Target: host attachment protein from Hyphomicrobiales, possibly a single domain of it.

Target sequence: MSKIKLPPAALVLVADGRKALFLRNAGDEVFPNLVVARAYKDDNPPTREQGTDRPGRVHESSTSRRSQVETTDWHVVEEQRFIETTADSLKRYVEDEDVKNIVIIAPPRVIGDLRGTLADSVRRQVLTEIEKDLTNQPTYEIEKYFTEPRPGN

Starting minibinder sequence: SELEREDRRIRERMAEIARELERRDPELEPFLARVRELAEDPDADWQEYFWEILVGMFEGADADPESRRLREEFVNLLQRLLQVRHEIRQQ

Computed backbone of the complex, before any changes:
């Protein structure tokens, strides 16, 4: 079984379009141990907070704020902004904490957007990318991508 | 059972940390009081509040090294608690 070796102190970014975790490997390649170092979440609805008050948007804001009403162009803009903010936070963390190795775990669209946004210095440190949304998984489930399969007990 | 005792020990430590963080960061008192209530409730659904708690623990937490250690400890205890509860369900 091939597995991705996760060096000690490697950073694992787990993200989707609204949430991101920075995990650090406090173990080694044989016994990974992912601990949470940072967590970020985009709490919609930010369009009123970000832009000017427009008469039509005030009216829309007073009706229903269901996710279906909010999911068109504004959702895409919100996700792009979140991904840009996440990329900036990642760059600062990598520099501040002297991170050498990065693994990215995110849906394909998020990985694509990150590629267009990450600084070259950060991109060169990416060992691999895993195309999954694991943001709702506890760390012990995420660790399984870097360990041998555990026997069932 | 031993897992149920571990669940209780983890929750007690989480509540202790929340009380200490509340004393150190009064600006966060409403959030931390909520977290403490969840830790004291044996039936709390931590999965439902997981992301709110993670973000709250790391938001504005940078100035005091001891506060940062406590927040990191809390978050990783929450991860352990979820694992323990999963294991209890497997019994």
């Amino acid at each position: 079984m091939s597995k991705i070796k996760l060096p000690p102190a490697a950073l694992v970014l787990v993200a989707d379009g609204r949430k991101a975790l920075f995990l650090r490997n406090a173990g080694d390649e044989v016994f990974p141990n992912l601990v949470v170092a940072r967590a970020y979440k985009d709490d919609n609805p930010p369009t009123r907070e970000q832009g000017t008050d427009r008469p039509g948007r005030v009216h829309e804001s007073s009706t229903s704020r269901r996710s279906q009403v909010e999911t068109t162009d504004w959702h895409v803009v919100e996700e792009q902004r979140f991904i840009e903010t996440t990329a900036d936070s990642l760059k600062r963390y990598v520099e501040d904490e002297d991170v050498k190795n990065i693994v990215i775990i995110a849906p394909p669209r998020v990985i694509g957007d990150l590629r267009g946004t990450l600084a070259d210095s950060v991109r060169r440190q990416v060992l691999t990318e895993i195309e999954k949304d694991l943001t709702n998984q506890p760390t012990y489930e995420i660790e399984k991508y870097f360990t041998e399969p555990r026997p069932g007990n | 059972s031993e897992l149920e005792r571990e669940d209780r020990r983890i929750r007690e430590r989480m509540a202790e940390i929340a009380r200490e963080l509340e004393r150190r960061d009064p600006e966060l008192e409403p959030f931390l009081a909520r977290v403490r209530e969840l830790a004291e409730d044996p039936d709390a659904d931590w999965q439902e509040y997981f992301w709110e708690i993670l973000v709250g623990m790391f938001e504005g937490a940078d100035a005091d090294p001891e506060s940062r250690r406590l927040r990191e400890e809390f978050v990783n205890l929450l991860q352990r608690l979820l694992q323990v509860r999963h294991e209890i369900r497997q019994q």

All structures here are computer models, and the effects on binding are predicted from them rather than measured.

## Variant 1: positions 51 and 58

With lysine in place of Trp51 and tryptophan in place of Phe58, the binder is predicted to form its complex far less readily. In the parent, here the starting design, Trp51 packs against target Lys19, Ala20, Leu21, Lys41 and Thr135, while Phe58 covers the target strand from Val36 to Ala39. The variant has no reliable modelled pose, so neither substitution can be singled out.

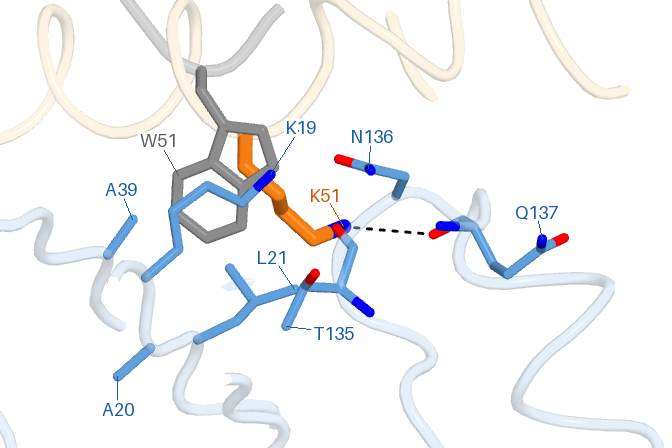
Lysine in place of Trp51 near target Lys19, Leu21 and Thr135, with the old side chain gray, the new one orange and target residues blue. Each close-up shows one of several predicted models, with close polar atoms joined by dashes; some don't hold up in repeat predictions, and the text doesn't count them.

## Variant 2: position 86

According to the prediction, arginine in place of His86 makes the binder worse than the parent. Arginine keeps the packing on target Tyr140 and adds a salt bridge to Glu141, but sits near the target's positive Lys144. Binder Asn76 also loses its hold on target Val35 and Val36. Repulsion and lost contacts may outweigh the new bridge.

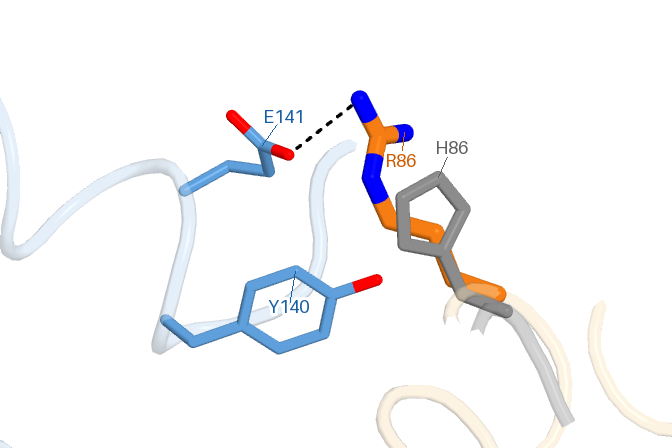
Arginine in place of His86, with target Tyr140 and Glu141.

## Variant 3: positions 55 and 83

Isoleucine in place of Val55, with arginine in place of Gln83, probably binds more tightly than the parent in the model. The larger isoleucine keeps valine's packing on target Tyr40 and Lys41 and also reaches Ala39. Arginine still lies against target Tyr140 and adds a salt bridge to Glu143. Either could supply the gain, and both carry forward into the new parent.

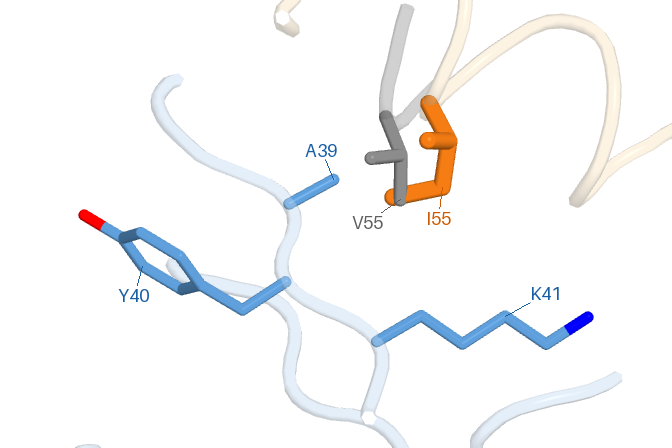
Isoleucine in place of Val55, with target Ala39, Tyr40 and Lys41.

## Variant 4: positions 51 and 83

With methionine in place of Trp51 and tryptophan in place of Arg83, predicted affinity decreases. Methionine still touches target Lys19, Leu21 and Thr135, but lacks the indole ring's breadth and NH group, losing Ala20, Ala39 and the hydrogen bonds to Asn136 and the Thr135 backbone. The new tryptophan packs on target Tyr140 without a salt bridge. Either substitution could be responsible.

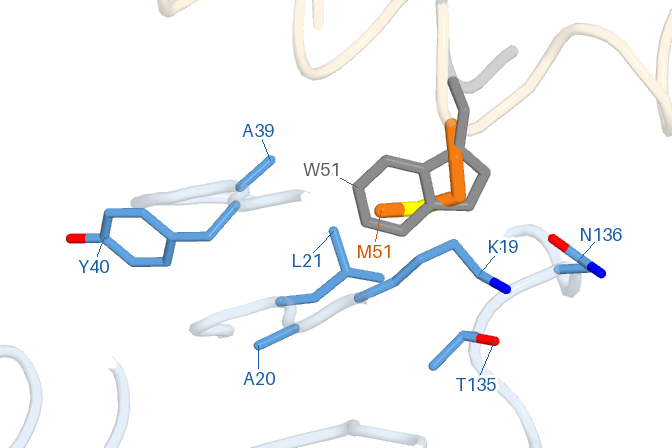
Methionine in place of Trp51, with target Lys19, Ala20, Leu21, Thr135 and Asn136.

## Variant 5: position 58

With glutamine in place of Phe58, the binder is expected to outperform the parent. Phenylalanine packs on target Val36, Ala37 and Ala39, whereas glutamine hydrogen-bonds to the Ala39 backbone, suggesting that this stretch of strand suits a polar partner. The interface also shifts: binder Gln47 meets target Pro138, binder Leu54 reaches target Val36, and binder Gln79 trades its bond to the target's Thr139 backbone for one to the Leu34 backbone. This variant becomes the parent.

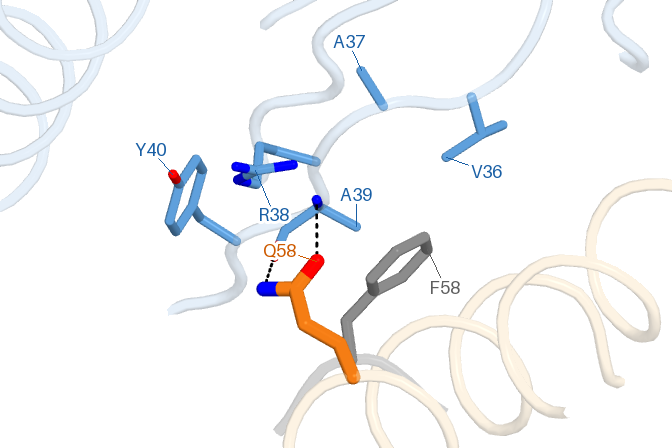
Glutamine in place of Phe58, with target Val36 through Tyr40.

## Variant 6: positions 83 and 89

Given tyrosine in place of Arg83 and glutamine in place of Arg89, the complex is predicted to form about as readily as before. Tyrosine keeps the packing on target Tyr140 but gives up the Glu143 salt bridge, and glutamine loses Arg89's hydrogen bond to Tyr140. Neither polar contact appears essential, although the ring may compensate. The parent is retained.

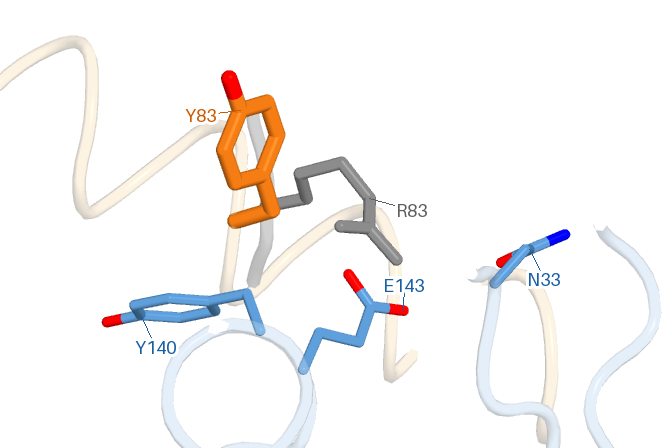
Tyrosine in place of Arg83, with target Asn33, Tyr140 and Glu143.

## Variant 7: position 79

The variant with glutamate in place of Gln79 is predicted to bind worse than the parent. Glutamine hydrogen-bonds to the target backbone at Leu34 and Val36, packs on Val35 and Val36, and bonds to Thr139. Glutamate contacts only Thr139. The two are similar in shape, so the likely cause is chemical: a charged carboxylate cannot donate hydrogen bonds as an amide does.

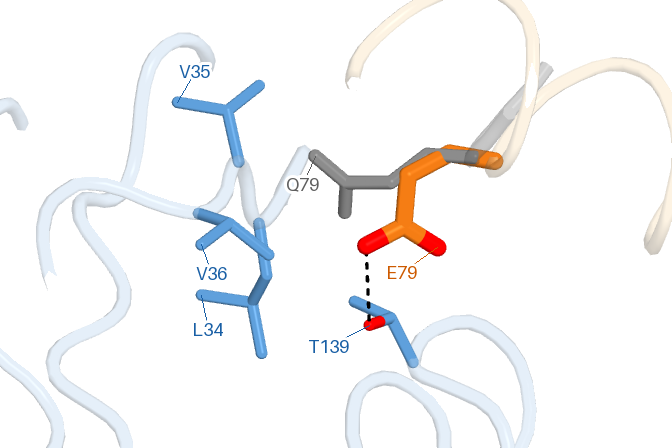
Glutamate in place of Gln79, with target Leu34, Val35, Val36 and Thr139.

## Variant 8: positions 55 and 58

Leucine in place of Ile55, with isoleucine in place of Gln58, probably gives a much looser complex, going by the model. Leucine touches the same target residues, Ala39 to Lys41. The new isoleucine rests on target Arg38 and cannot bond to the Ala39 backbone, and the contacts that binder Gln47, Leu54 and Gln79 gained in variant 5 disappear. This points to position 58, though leucine is not tested alone.

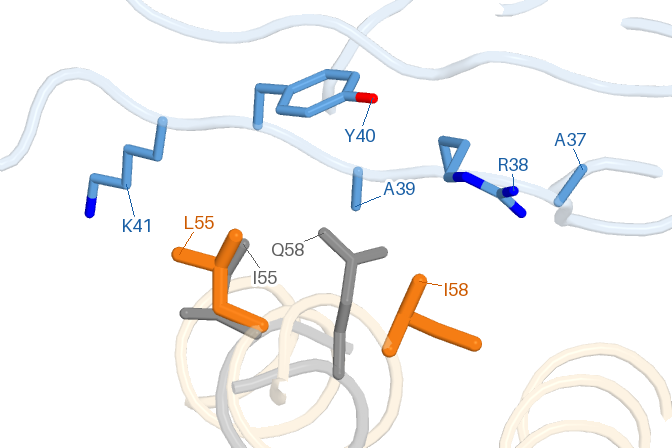
Leucine in place of Ile55 and isoleucine in place of Gln58, with target Ala37 through Lys41.

## Variant 9: positions 78 and 88

With phenylalanine in place of Leu78 and leucine in place of Ile88, computed affinity falls. Neither position touches the target consistently, before or after, so direct contacts do not explain the result. Binder Gln79 loses its bonds to target Leu34 and Thr139, perhaps because its helix shifts.

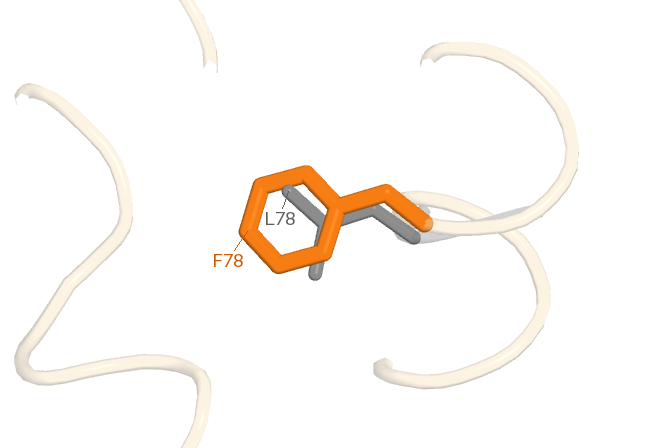
Phenylalanine in place of Leu78, with no target residue close enough to be drawn.

## Variant 10: position 58

With leucine in place of Gln58, the binder is expected to underperform the parent. Leucine leans on target Arg38 and has no polar group for the Ala39 backbone. The supporting contacts lost in variant 8 go again, and renewed bonds from binder Trp51 and Asn76 apparently do not compensate. This single substitution strengthens the case for an amide here.

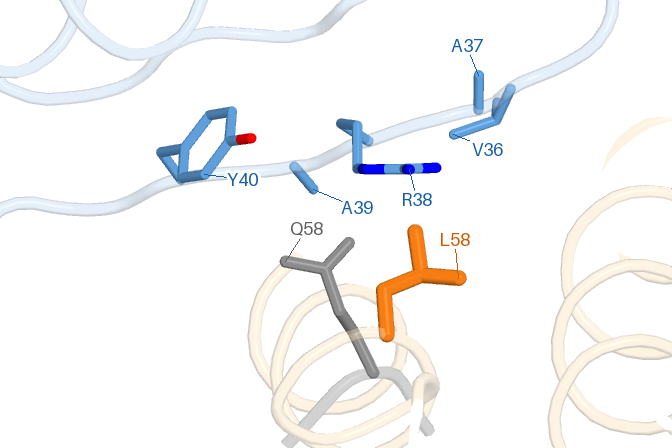
Leucine in place of Gln58, with target Val36 through Tyr40.

## Variant 11: position 82

If the binder carries arginine in place of Leu82, its complex is predicted to form far less readily. Leucine packs on target Tyr140, while arginine lies against Pro138, and binder Gln47 loses its own contact with that proline. Binder Leu54 and Gln79 also lose contacts along the target strand. A long, charged side chain seems to fit poorly in this nonpolar spot.

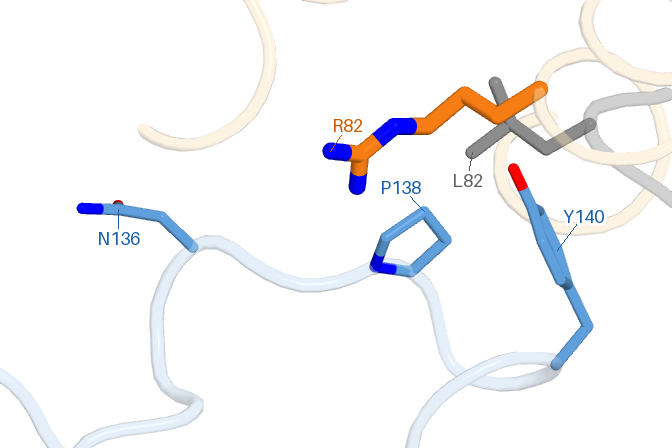
Arginine in place of Leu82, with target Asn136, Pro138 and Tyr140.

## Variant 12: positions 47 and 58

According to the prediction, serine in place of Gln47 with glutamate in place of Gln58 binds far worse than the parent. The short serine no longer reaches target Pro138. Glutamate packs on target Arg38 but, despite their opposite charges, forms no salt bridge, and the Ala39 backbone bond is gone. Binder Gln79 loses its bonds to the target backbone too. Both substitutions may contribute.

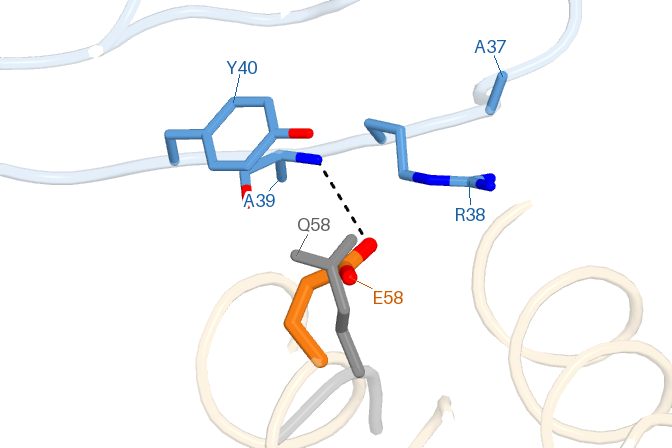
Glutamate in place of Gln58, with target Ala37 through Tyr40.

## Variant 13: position 54

Tryptophan in place of Leu54 is probably looser than the parent in the model. The ring packs on target Val36 and Ala39, just as leucine does. Binder Phe50 gains packing, but binder Val75 leaves target Val36, and binder Gln79 loses its bonds to target Leu34 and Thr139. The extra bulk may push the neighbouring helix away.

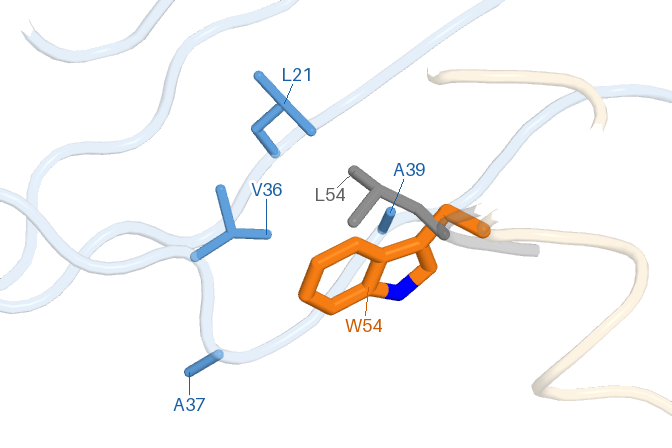
Tryptophan in place of Leu54, with target Leu21, Val36, Ala37 and Ala39.

## Variant 14: positions 55 and 79

With alanine in place of Ile55 and aspartate in place of Gln79, predicted affinity drops sharply. Alanine only grazes target Lys41, where isoleucine covers Ala39 to Lys41. Aspartate, like glutamate earlier, holds target Thr139 but loses the strand backbone. Binder Gln58 also lets go of target Ala39. Weakening both helices' grip on the strand may explain the size of the drop.

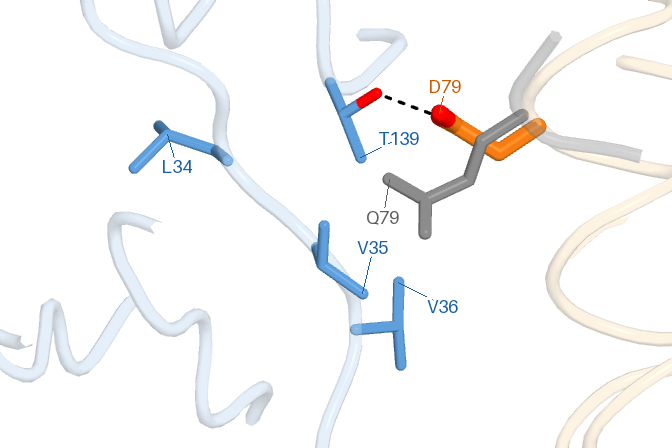
Aspartate in place of Gln79, with target Leu34, Val35, Val36 and Thr139.

## Variant 15: positions 58 and 83

With methionine in place of Gln58 and asparagine in place of Arg83, the binder is expected to fall far short of the parent. Methionine merely brushes target Ala37 and makes no backbone bond. The short asparagine hardly reaches target Thr139 and Tyr140, giving up arginine's packing and salt bridge. The effects cannot be separated.

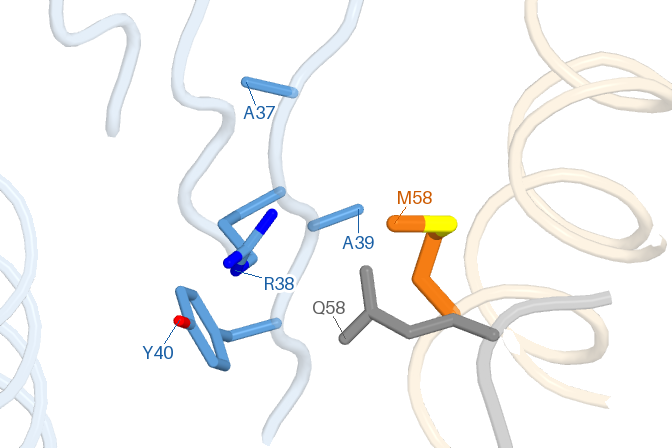
Methionine in place of Gln58, with target Ala37 through Tyr40.

## Final design

The best design overall is variant 5, with isoleucine in place of Val55, glutamine in place of Phe58 and arginine in place of Gln83. It is predicted to bind far better than the starting design, through a confidently modelled interface.

Final sequence: SELEREDRRIRERMAEIARELERRDPELEPFLARVRELAEDPDADWQEYFWEILIGMQEGADADPESRRLREEFVNLLQRLLRVRHEIRQQ

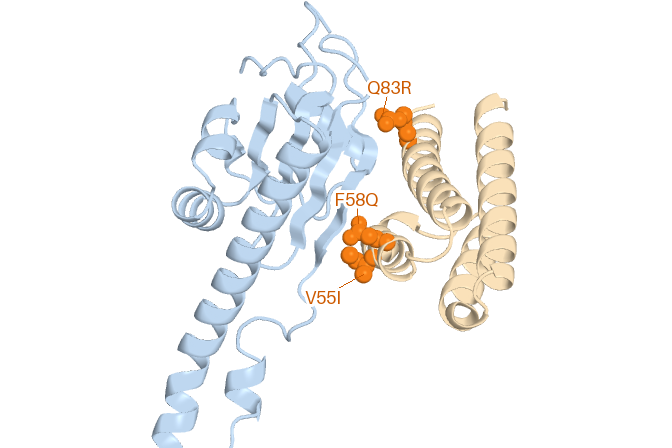
The whole final complex, with the target pale blue, the binder pale orange and side chains that differ from the start as orange spheres.

## What the target wants

The predictions favor a binder whose third and fourth helices grip the target strand from Leu34 to Lys41. Glutamines at binder positions 58 and 79 hydrogen-bond to its backbone, while medium-sized nonpolar side chains, Leu54, Ile55 and Val75, pack against it. Binder Trp51 offers a broad ring to target Lys19 through Leu21 and a hydrogen bond to the Thr135 backbone, though it is never replaced alone.

Around target Tyr140, the models favor leucine at binder position 82, histidine over arginine at 86, and a large side chain at 83, where packing seems to matter more than the salt bridge.

They disfavor nonpolar residues at 58, acids in place of either backbone-binding glutamine, tryptophan at 54 and arginine at 82. Even substitutions away from the interface need care, since they may disturb the backbone bonds.